Nanobody design against flavoredoxin

The target is flavoredoxin from Eubacteriales, possibly a single domain of the protein, and the binder is a 122-residue nanobody. Every structure and outcome here is computed, so all statements about binding are predictions rather than measurements.

Target sequence: MNQLDYTDKMDLVTRQLGNGGVFLNTGSLDAPNTMTIGWGSVGVYWGKPVFVVMVRYSRHSFKAINEMKNFTVSIPLHDMKKELGYCGTRTGREGNKFAACGLTAEAAQSVTAPIVGECELHYECKVIAKQSMEPTLVCPDILQRYYGDGDFHTYFYGEIVNCYEK

Starting nanobody: QVQLQESGGGLVQAGGSLRLSCAASGNIDSFAFMGWYRQAPGKEREFVAGIFDDDDTFYADSVKGRFTISRDNAKNTVYLQMNSLKPEDTAVYYCAVLETLGPFDFDYFDYWGQGTQVTVSS

Predicted starting complex, target first:
């Protein structure tokens, strides 16, 4: 394991978000959950390193993050497009995606949410803020393309409390 | 603009087989991902099977070992071979396409077909 500053691999995070996505993990080692996200950012908010993730209100992870107030982001640095594709789709059996994709839930170091053992880069986060989308403030083209069914994202601002490469 | 046309649905007895086809108006080897989804009455649409542009495939657990996704680039068609059908496989089956894997949410697909009904009787 190689301990990192939050800035050390930000370029890889942004590239992977834009190229197939990353795993957003919630729950606990005993009841793990994951989903694929392709939208997010790493930056500085309130003087803290923050990973911002976006979760649709209808996804199982929405409830899990609100209850547990922590999450992890696992970034593959090798080809995991099949697992990312599956975990990014709805299967009708939320909460079973680790088993369905053959992913290994491993304990995080600083939070209760697990990590994806097959991934190399991990961010462990505590939720310090969230923000709902206001539809009248969103560009109409974005609303039409991504929110025609009314299933808006909420932004979760996760203070990065640990960052490492395995 | 890509158009997707599903065919091959119908009524079949449990244990039987069907082959679904999804014909595309565009060149299918240029799409990053093509998939089959299904929706039973009163349930959310769920993933069934997918195929990437390099022919790598994956399946929902409920169909693994019974269903096979494949494609024929010469015919611009993706197939879903469904064997050992069960009553719980009854649904409208949709073909879906994602042109690129980019930063898009995987709940969004660029194109969807109209769907084809599959009914499995006991």
């Amino acid at each position: 394991m190689n301990q990192l500053d939050y800035t050390d691999k930000m370029d890889l995070v942004t590239r992977q978000l834009g190229n197939g996505g990353v795993f957003l993990n919630t729950g606990s080692l005993d009841a793990p959950n994951t989903m694929t996200i392709g939208w997010g950012s790493v930056g500085v908010y309130w003087g803290k390193p923050v990973f911002v993730v976006m979760v649709r209100y209808s996804r199982h992870s929405f409830k899990a993050i609100n209850e547990m107030k922590n999450f992890t982001v696992s970034i593959p640095l090798h080809d995991m497009k099949k697992e990312l594709g599956y975990c990014g789709t709805r299967t009708g059996r939320e909460g079973n995606k680790f088993a369905a994709c053959g992913l290994t839930a491993e304990a995080a170091q600083s939070v209760t949410a697990p990590i994806v053992g097959e991934c190399e880069l991990h961010y462990e986060c505590k939720v310090i803020a969230k923000q709902s989308m206001e539809p009248t403030l969103v560009c109409p083209d974005i609303l039409q393309r991504y929110y025609g069914d009314g299933d808006f994202h909420t932004y979760f601002y996760g203070e990065i409390v640990n960052c490492y490469e395995k | 603009q890509v158009q997707l046309q599903e065919s091959g649905g119908g009524l079949v007895q449990a244990g039987g087989s069907l082959r679904l086809s999804c014909a595309a108006s565009g060149n299918i080897d240029s799409f990053a991902f093509m998939g089959w989804y299904r929706q039973a009455p009163g349930k959310e649409r769920e993933f069934v099977a997918g195929i990437f542009d390099d022919d790598d495939t994956f399946y929902a657990d409920s169909v693994k070992g019974r269903f096979t996704i494949s494609r024929d680039n010469a015919k611009n068609t993706v197939y879903l071979q469904m064997n050992s059908l069960k009553p719980e496989d009854t649904a409208v089956y949709y073909c879906a396409v994602l042109e690129t894997l980019g930063p898009f949410d995987f709940d969004y697909f660029d194109y969807w077909g109209q769907g084809t009904q599959v009914t499995v009787s006991s």

Numbering runs sequentially along each chain and follows no antibody scheme. The target site includes a helical stretch from Lys81 to Thr89, loop residues such as Gly20, Trp39, Arg59 and Arg90, strand residues Thr36 and Arg56, and helical Arg145 and Tyr146. The nanobody meets it with CDR2, CDR3 and part of the framework. Each mutant is made from the incumbent, the best design so far, and compared with it.

Mutant 1. Phe58 to Tyr adds a hydroxyl to a CDR2 ring that rests on target Lys82, Gly85 and Tyr86. The mutant underperforms in silico and is dropped. It has no reliable pose, so the cause is uncertain, but the longer side chain may not fit against the helix.

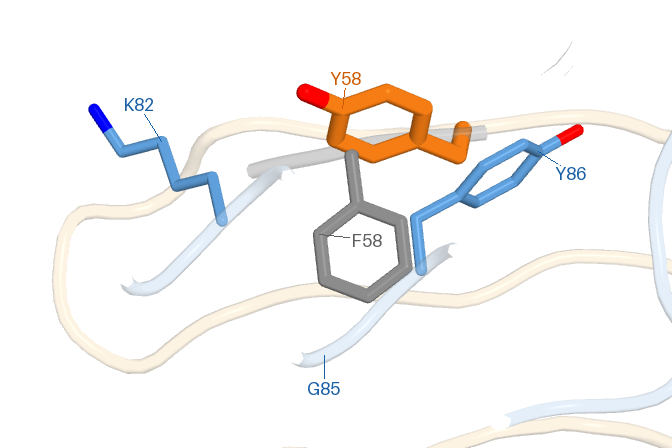
Phe58 to Tyr beside target Lys82, Gly85 and Tyr86, with the old side chain gray, the new one orange and target residues blue. Throughout, dashed lines are the polar contacts of just the one model drawn; the discussion ignores those that don't recur across predictions.

Mutant 2. Phe58 to Thr puts a small, branched, polar residue in place of the same ring. It scores level with the incumbent and is not kept. Thr58 hydrogen-bonds to target Arg90, while framework Glu44 loses its salt bridge to that arginine and binder Asp105 gains one to target Arg59. The gains and losses seem to cancel, and the ring appears dispensable.

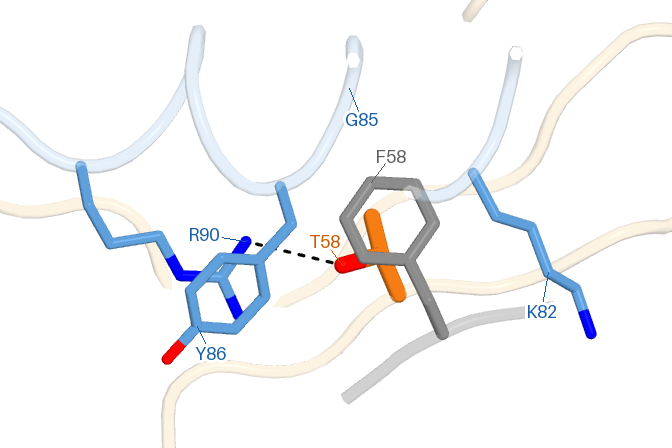
Phe58 to Thr, with target Lys82, Gly85, Tyr86 and Arg90.

Mutant 3. Asp56 to Leu in CDR2 comes with Gly102 to Leu in CDR3. The aspartate forms a salt bridge with target Lys82, and the glycine only grazes target Leu17 through Gly20. The pair scores below the incumbent and is discarded. No dependable pose emerges. Losing a charge partner for the lysine is a plausible cost, but neither replacement can be blamed alone.

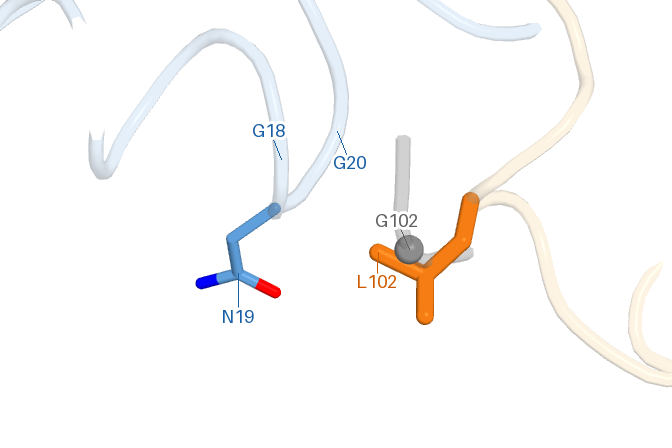
Gly102 to Leu, near target Gly18, Asn19 and Gly20.

Mutant 4. Phe52 to Tyr and Phe58 to Gly alter two CDR2 rings, the first lying on target Lys81 and Lys82, the second on Lys82, Gly85 and Tyr86. Inferior by the score, this mutant is set aside. Its placement is uncertain. Glycine may leave the helix uncovered and loosen CDR2, or the added hydroxyl may be unwelcome.

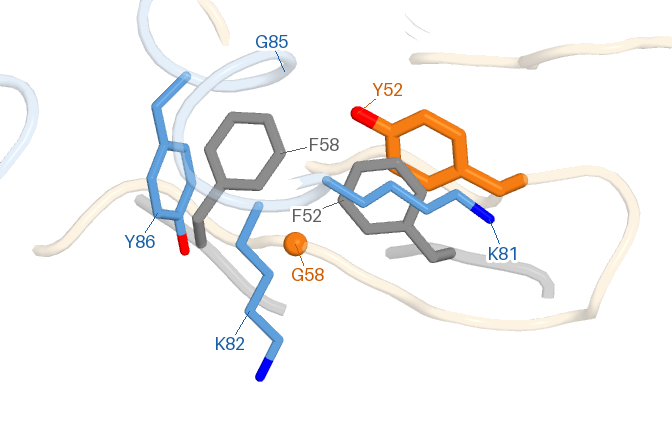
Phe52 to Tyr and Phe58 to Gly, with target Lys81, Lys82, Gly85 and Tyr86.

Mutant 5. Gly102 to Phe places a ring where CDR3 only brushes target Leu17 through Gly20. The result is a tie, and the incumbent stays. Phe102 packs on target Gly18, binder Asp56 gains a salt bridge to target Lys81, and binder Tyr108 hydrogen-bonds to the backbone of target Arg145. There seems to be room for bulk here, though the contacts do not explain why it brings no gain.

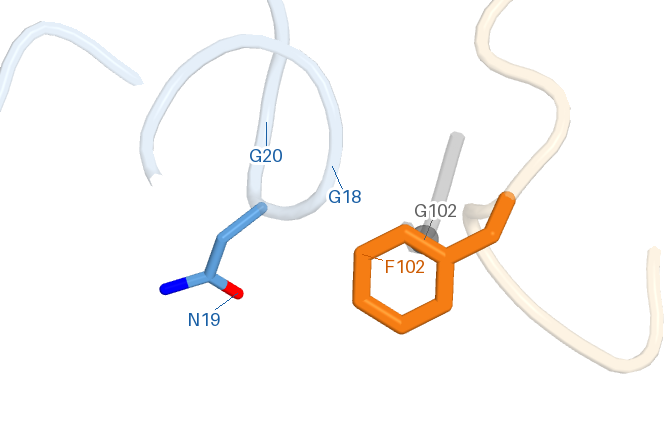
Gly102 to Phe, near target Gly18, Asn19 and Gly20.

Mutant 6. Phe52 to Ile exchanges the ring on target Lys81 and Lys82 for a branched aliphatic group. The score is essentially unchanged, and the replacement is not adopted. Ile52 makes only glancing contact with target Lys81 and Gly85. Binder Glu44 and Asp54 lose their salt bridges to target Arg90 and Lys81, while binder Asp105 gains one to target Arg59. A smaller nonpolar residue is apparently tolerable.

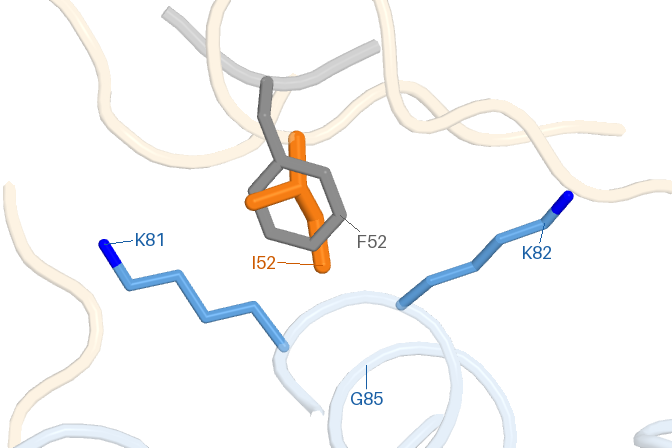
Phe52 to Ile, with target Lys81, Lys82 and Gly85.

Mutant 7. Asp54 to Gln neutralizes and lengthens the CDR2 residue that pairs with target Lys81. This mutant scores below the incumbent and is dropped. No trustworthy pose results. Since mutant 6 loses the same salt bridge without penalty, the aspartate may matter more for the overall charge or shape of the loop than for that pairing.

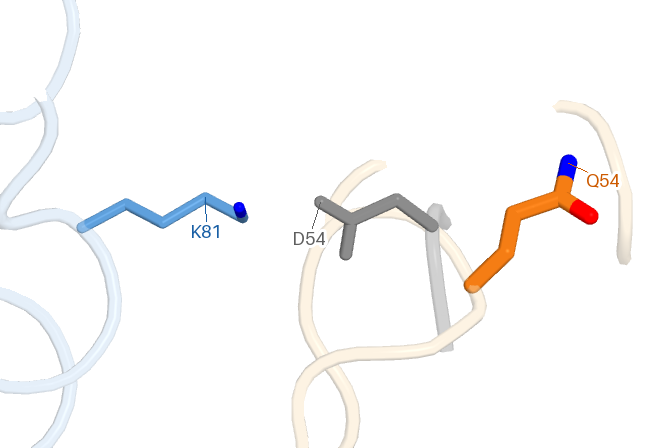
Asp54 to Gln laid onto the earlier design's pose, beside target Lys81.

Mutant 8. Asp105 to Trp replaces a CDR3 residue that touches target Trp39, forms a salt bridge with Arg56 and hydrogen-bonds to His153. It neither outperforms nor underperforms in silico, so Asp105 remains. The tryptophan lies elsewhere, packing on target Gly20, Lys81, Leu84 and Gly85 and hydrogen-bonding to the Gly20 backbone. This new packing probably offsets the lost polar contacts.

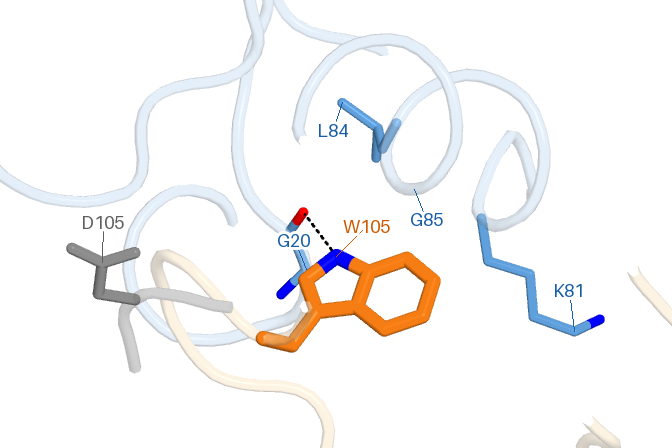
Asp105 to Trp, with the old binder laid onto the new pose, near target Gly20, Lys81, Leu84 and Gly85.

Mutant 9. Phe52 to Glu offers an acid to target Lys81 and Lys82, on which the ring lies. The mutant is inferior by the score and is not retained. Its pose is unresolved. Given that isoleucine is tolerated, the position probably prefers nonpolar contact with the lysines' carbon chains, and another acid may crowd binder Asp54 and Asp56.

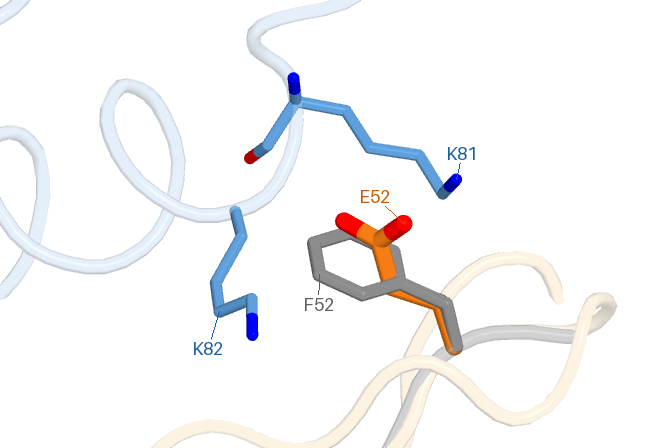
Phe52 to Glu laid onto the earlier design's pose, beside target Lys81 and Lys82.

Mutant 10. Asp54 to Asn removes the charge facing target Lys81, and Tyr108 to Lys replaces a CDR3 ring that rests on target Arg145 and Tyr146. Together they underperform in silico, and both are dropped. The complex cannot be placed reliably. The result agrees with mutant 7, but a lysine beside the target's arginine could also be responsible.

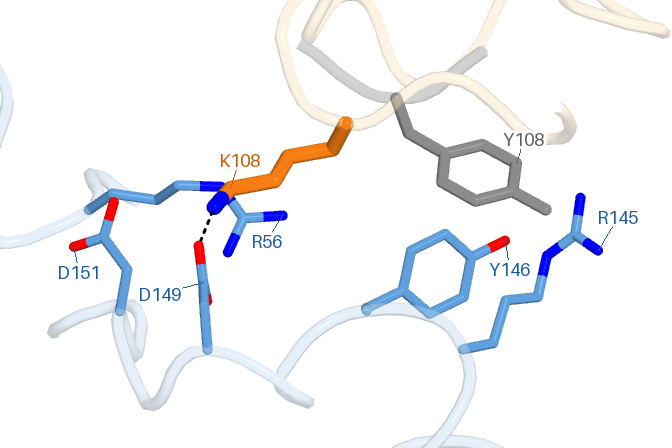
Tyr108 to Lys, with target Arg56, Arg145, Tyr146, Asp149 and Asp151.

Mutant 11. Asp107 to Asn neutralizes a CDR3 residue that forms salt bridges with target Arg59 and Arg90. The mutant outperforms the incumbent in silico and takes its place. Asn107 packs on target Arg56 and hydrogen-bonds to Asp149. Binder Pro103 now touches target Gly38, binder Phe104 takes over from Phe106 in packing on target Gly88, and binder Asp56 pairs with target Lys81. A neutral amide can approach an aspartate that would repel an acid, which likely lets the loop settle differently.

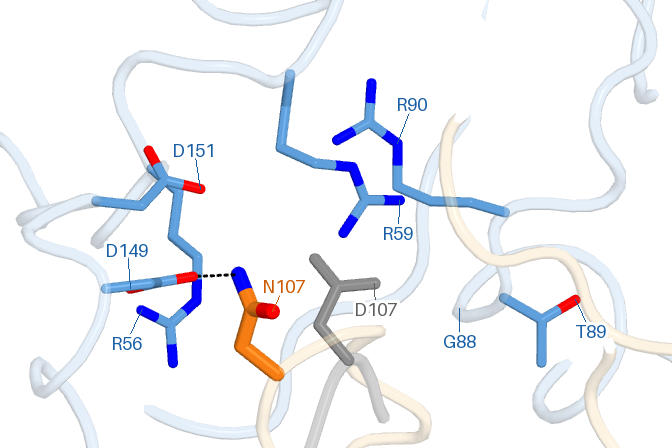
Asp107 to Asn, with target Arg56, Arg59, Arg90 and Asp149.

Mutant 12. Phe52 to Leu is combined with Gly102 to Ser. In the new incumbent, the ring packs on target Lys81 and the glycine skims target Gly18 and Gly20. The pair scores far below the incumbent and is discarded. There is no credible pose, and the earlier contacts do not explain so large a fall, since each position tolerated another replacement in the starting design.

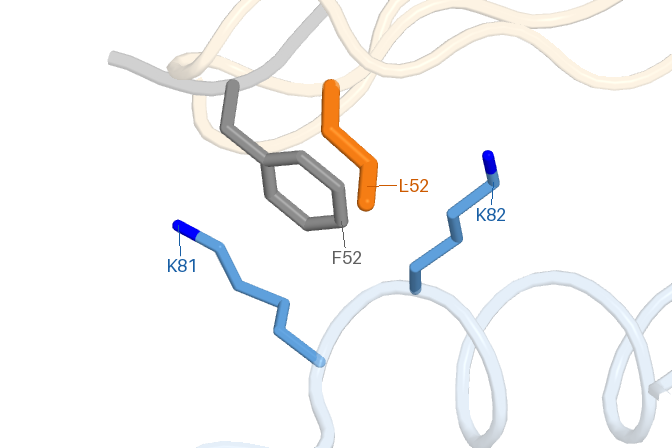
Phe52 to Leu, beside target Lys81 and Lys82.

Mutant 13. Phe104 to Asn and Phe106 to Leu remove two CDR3 rings. Phe104 covers target Leu84, Gly85, Gly88 and Thr89 and shares a backbone hydrogen bond with Thr89, whereas Phe106 hardly reaches Gly88. By the score the mutant is greatly inferior, and it is dropped. No pose is well defined. Loss of the broad packing at 104 is the likelier cause, although the replacements are not tested separately.

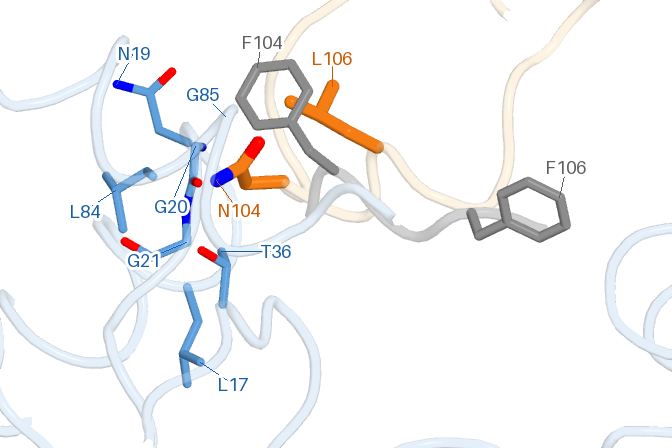
Phe104 to Asn and Phe106 to Leu laid onto the earlier design's pose, near target Gly20, Thr36, Leu84 and Gly85.

Mutant 14. Asn107 to Trp and Asp110 to Tyr make two polar CDR3 positions aromatic. The asparagine touches target Arg56 and bonds to Asp149, and the aspartate forms a salt bridge with target Arg145. The mutant underperforms by a wide margin in silico and is not kept. It yields no reliable pose. Lost polar pairings, added bulk or both could account for this.

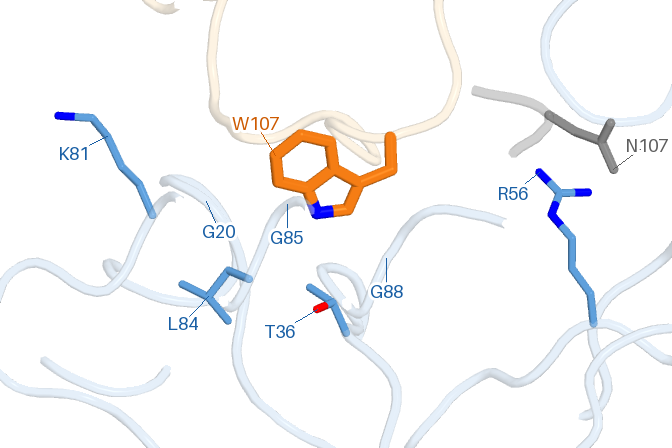
Asn107 to Trp laid onto the earlier design's pose, with target Gly20, Thr36, Arg56 and Leu84.

Mutant 15. Phe104 to Trp enlarges the ring that lies on target Leu84, Gly85, Gly88 and Thr89. It scores above the incumbent and succeeds it. Trp104 packs on target Gly20, Thr36, Gly85 and Thr89 and hydrogen-bonds to the Gly20 backbone. Binder Phe106 gains a backbone hydrogen bond with target Gly88 and packing on Thr89, while binder Tyr108 leaves target Trp39. Glycines leave the target's backbone exposed, which likely suits a broad ring that can also donate a hydrogen bond.

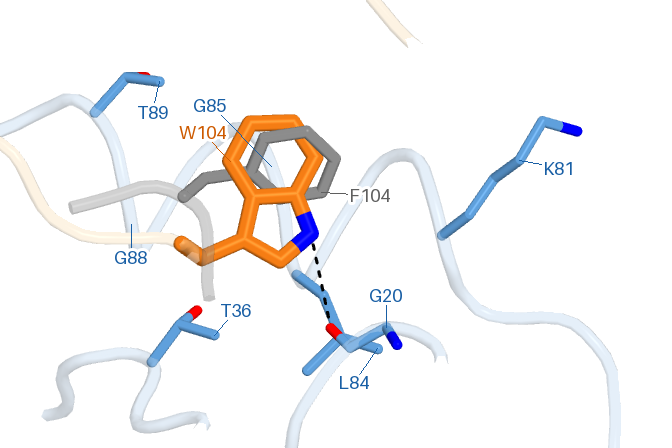
Phe104 to Trp, with target Gly20, Thr36, Gly85, Gly88 and Thr89.

Mutant 16. Phe58 to Ile and Phe106 to Val turn two rings into branched aliphatic groups. Phe58 lies on target Gly85 and Tyr86, while Phe106 packs on target Thr89 and Arg90 and has a backbone hydrogen bond with Gly88. The mutant is far superior by the score and becomes the incumbent. Ile58 packs on target Lys82 and Gly85, and Val106 makes no consistent contact. Binder Asn107 gains packing on target Tyr146 and a backbone hydrogen bond to Arg145. On the debit side, Trp104 no longer packs on target Gly20, and binder Asp54 nears the like charge of target Asp79. Reduced bulk may let both loops seat better, but neither replacement can take the credit alone.

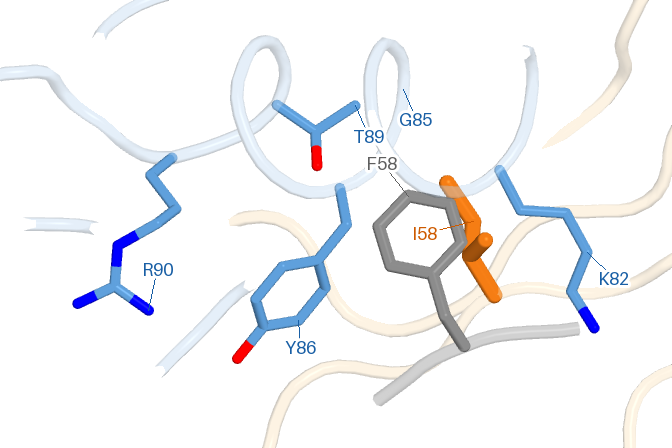
Phe58 to Ile, with target Lys82, Gly85, Tyr86, Thr89 and Arg90.

Mutant 16 is the best design overall, carrying Phe58 to Ile, Phe104 to Trp, Phe106 to Val and Asp107 to Asn. It scores far above the starting nanobody, and its interface is predicted with confidence.

Final nanobody: QVQLQESGGGLVQAGGSLRLSCAASGNIDSFAFMGWYRQAPGKEREFVAGIFDDDDTIYADSVKGRFTISRDNAKNTVYLQMNSLKPEDTAVYYCAVLETLGPWDVNYFDYWGQGTQVTVSS

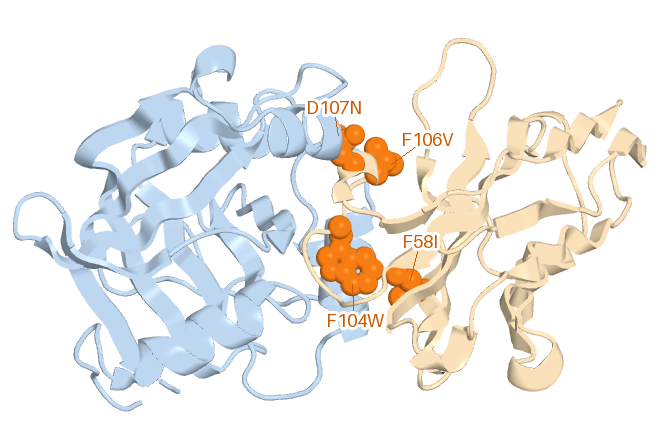
The final complex, with the target pale blue, the binder pale orange and side chains that differ from the start shown as orange spheres.

The predictions favor a large aromatic residue at binder position 104, with tryptophan the best tried, covering target Thr36, Gly85, Gly88 and Thr89 and bonding to the Gly20 backbone. At 107 they favor a neutral amide facing target Asp149. Around these, the final model pairs binder Asp105 with target Arg56 and Arg59, rests binder Tyr108 on target Trp39 and Tyr146, and pairs binder Asp110 with target Arg145. In CDR2, the favored pattern is nonpolar residues at 52 and 58 against the lysine-bearing helix, with aspartates at 54 and 56 for target Lys81. Isoleucine at 58 and valine at 106 are supported only as a pair.

The predictions disfavor tyrosine at 58, glutamate at 52 and glutamine at 54. They also argue against combinations that remove the ring at 104, put rings at 107 and 110, or pair Leu52 with Ser102. Salt bridges alone are a poor guide on this basic surface, since the design scores higher when position 107 gives up its bridges for a neutral hydrogen bond.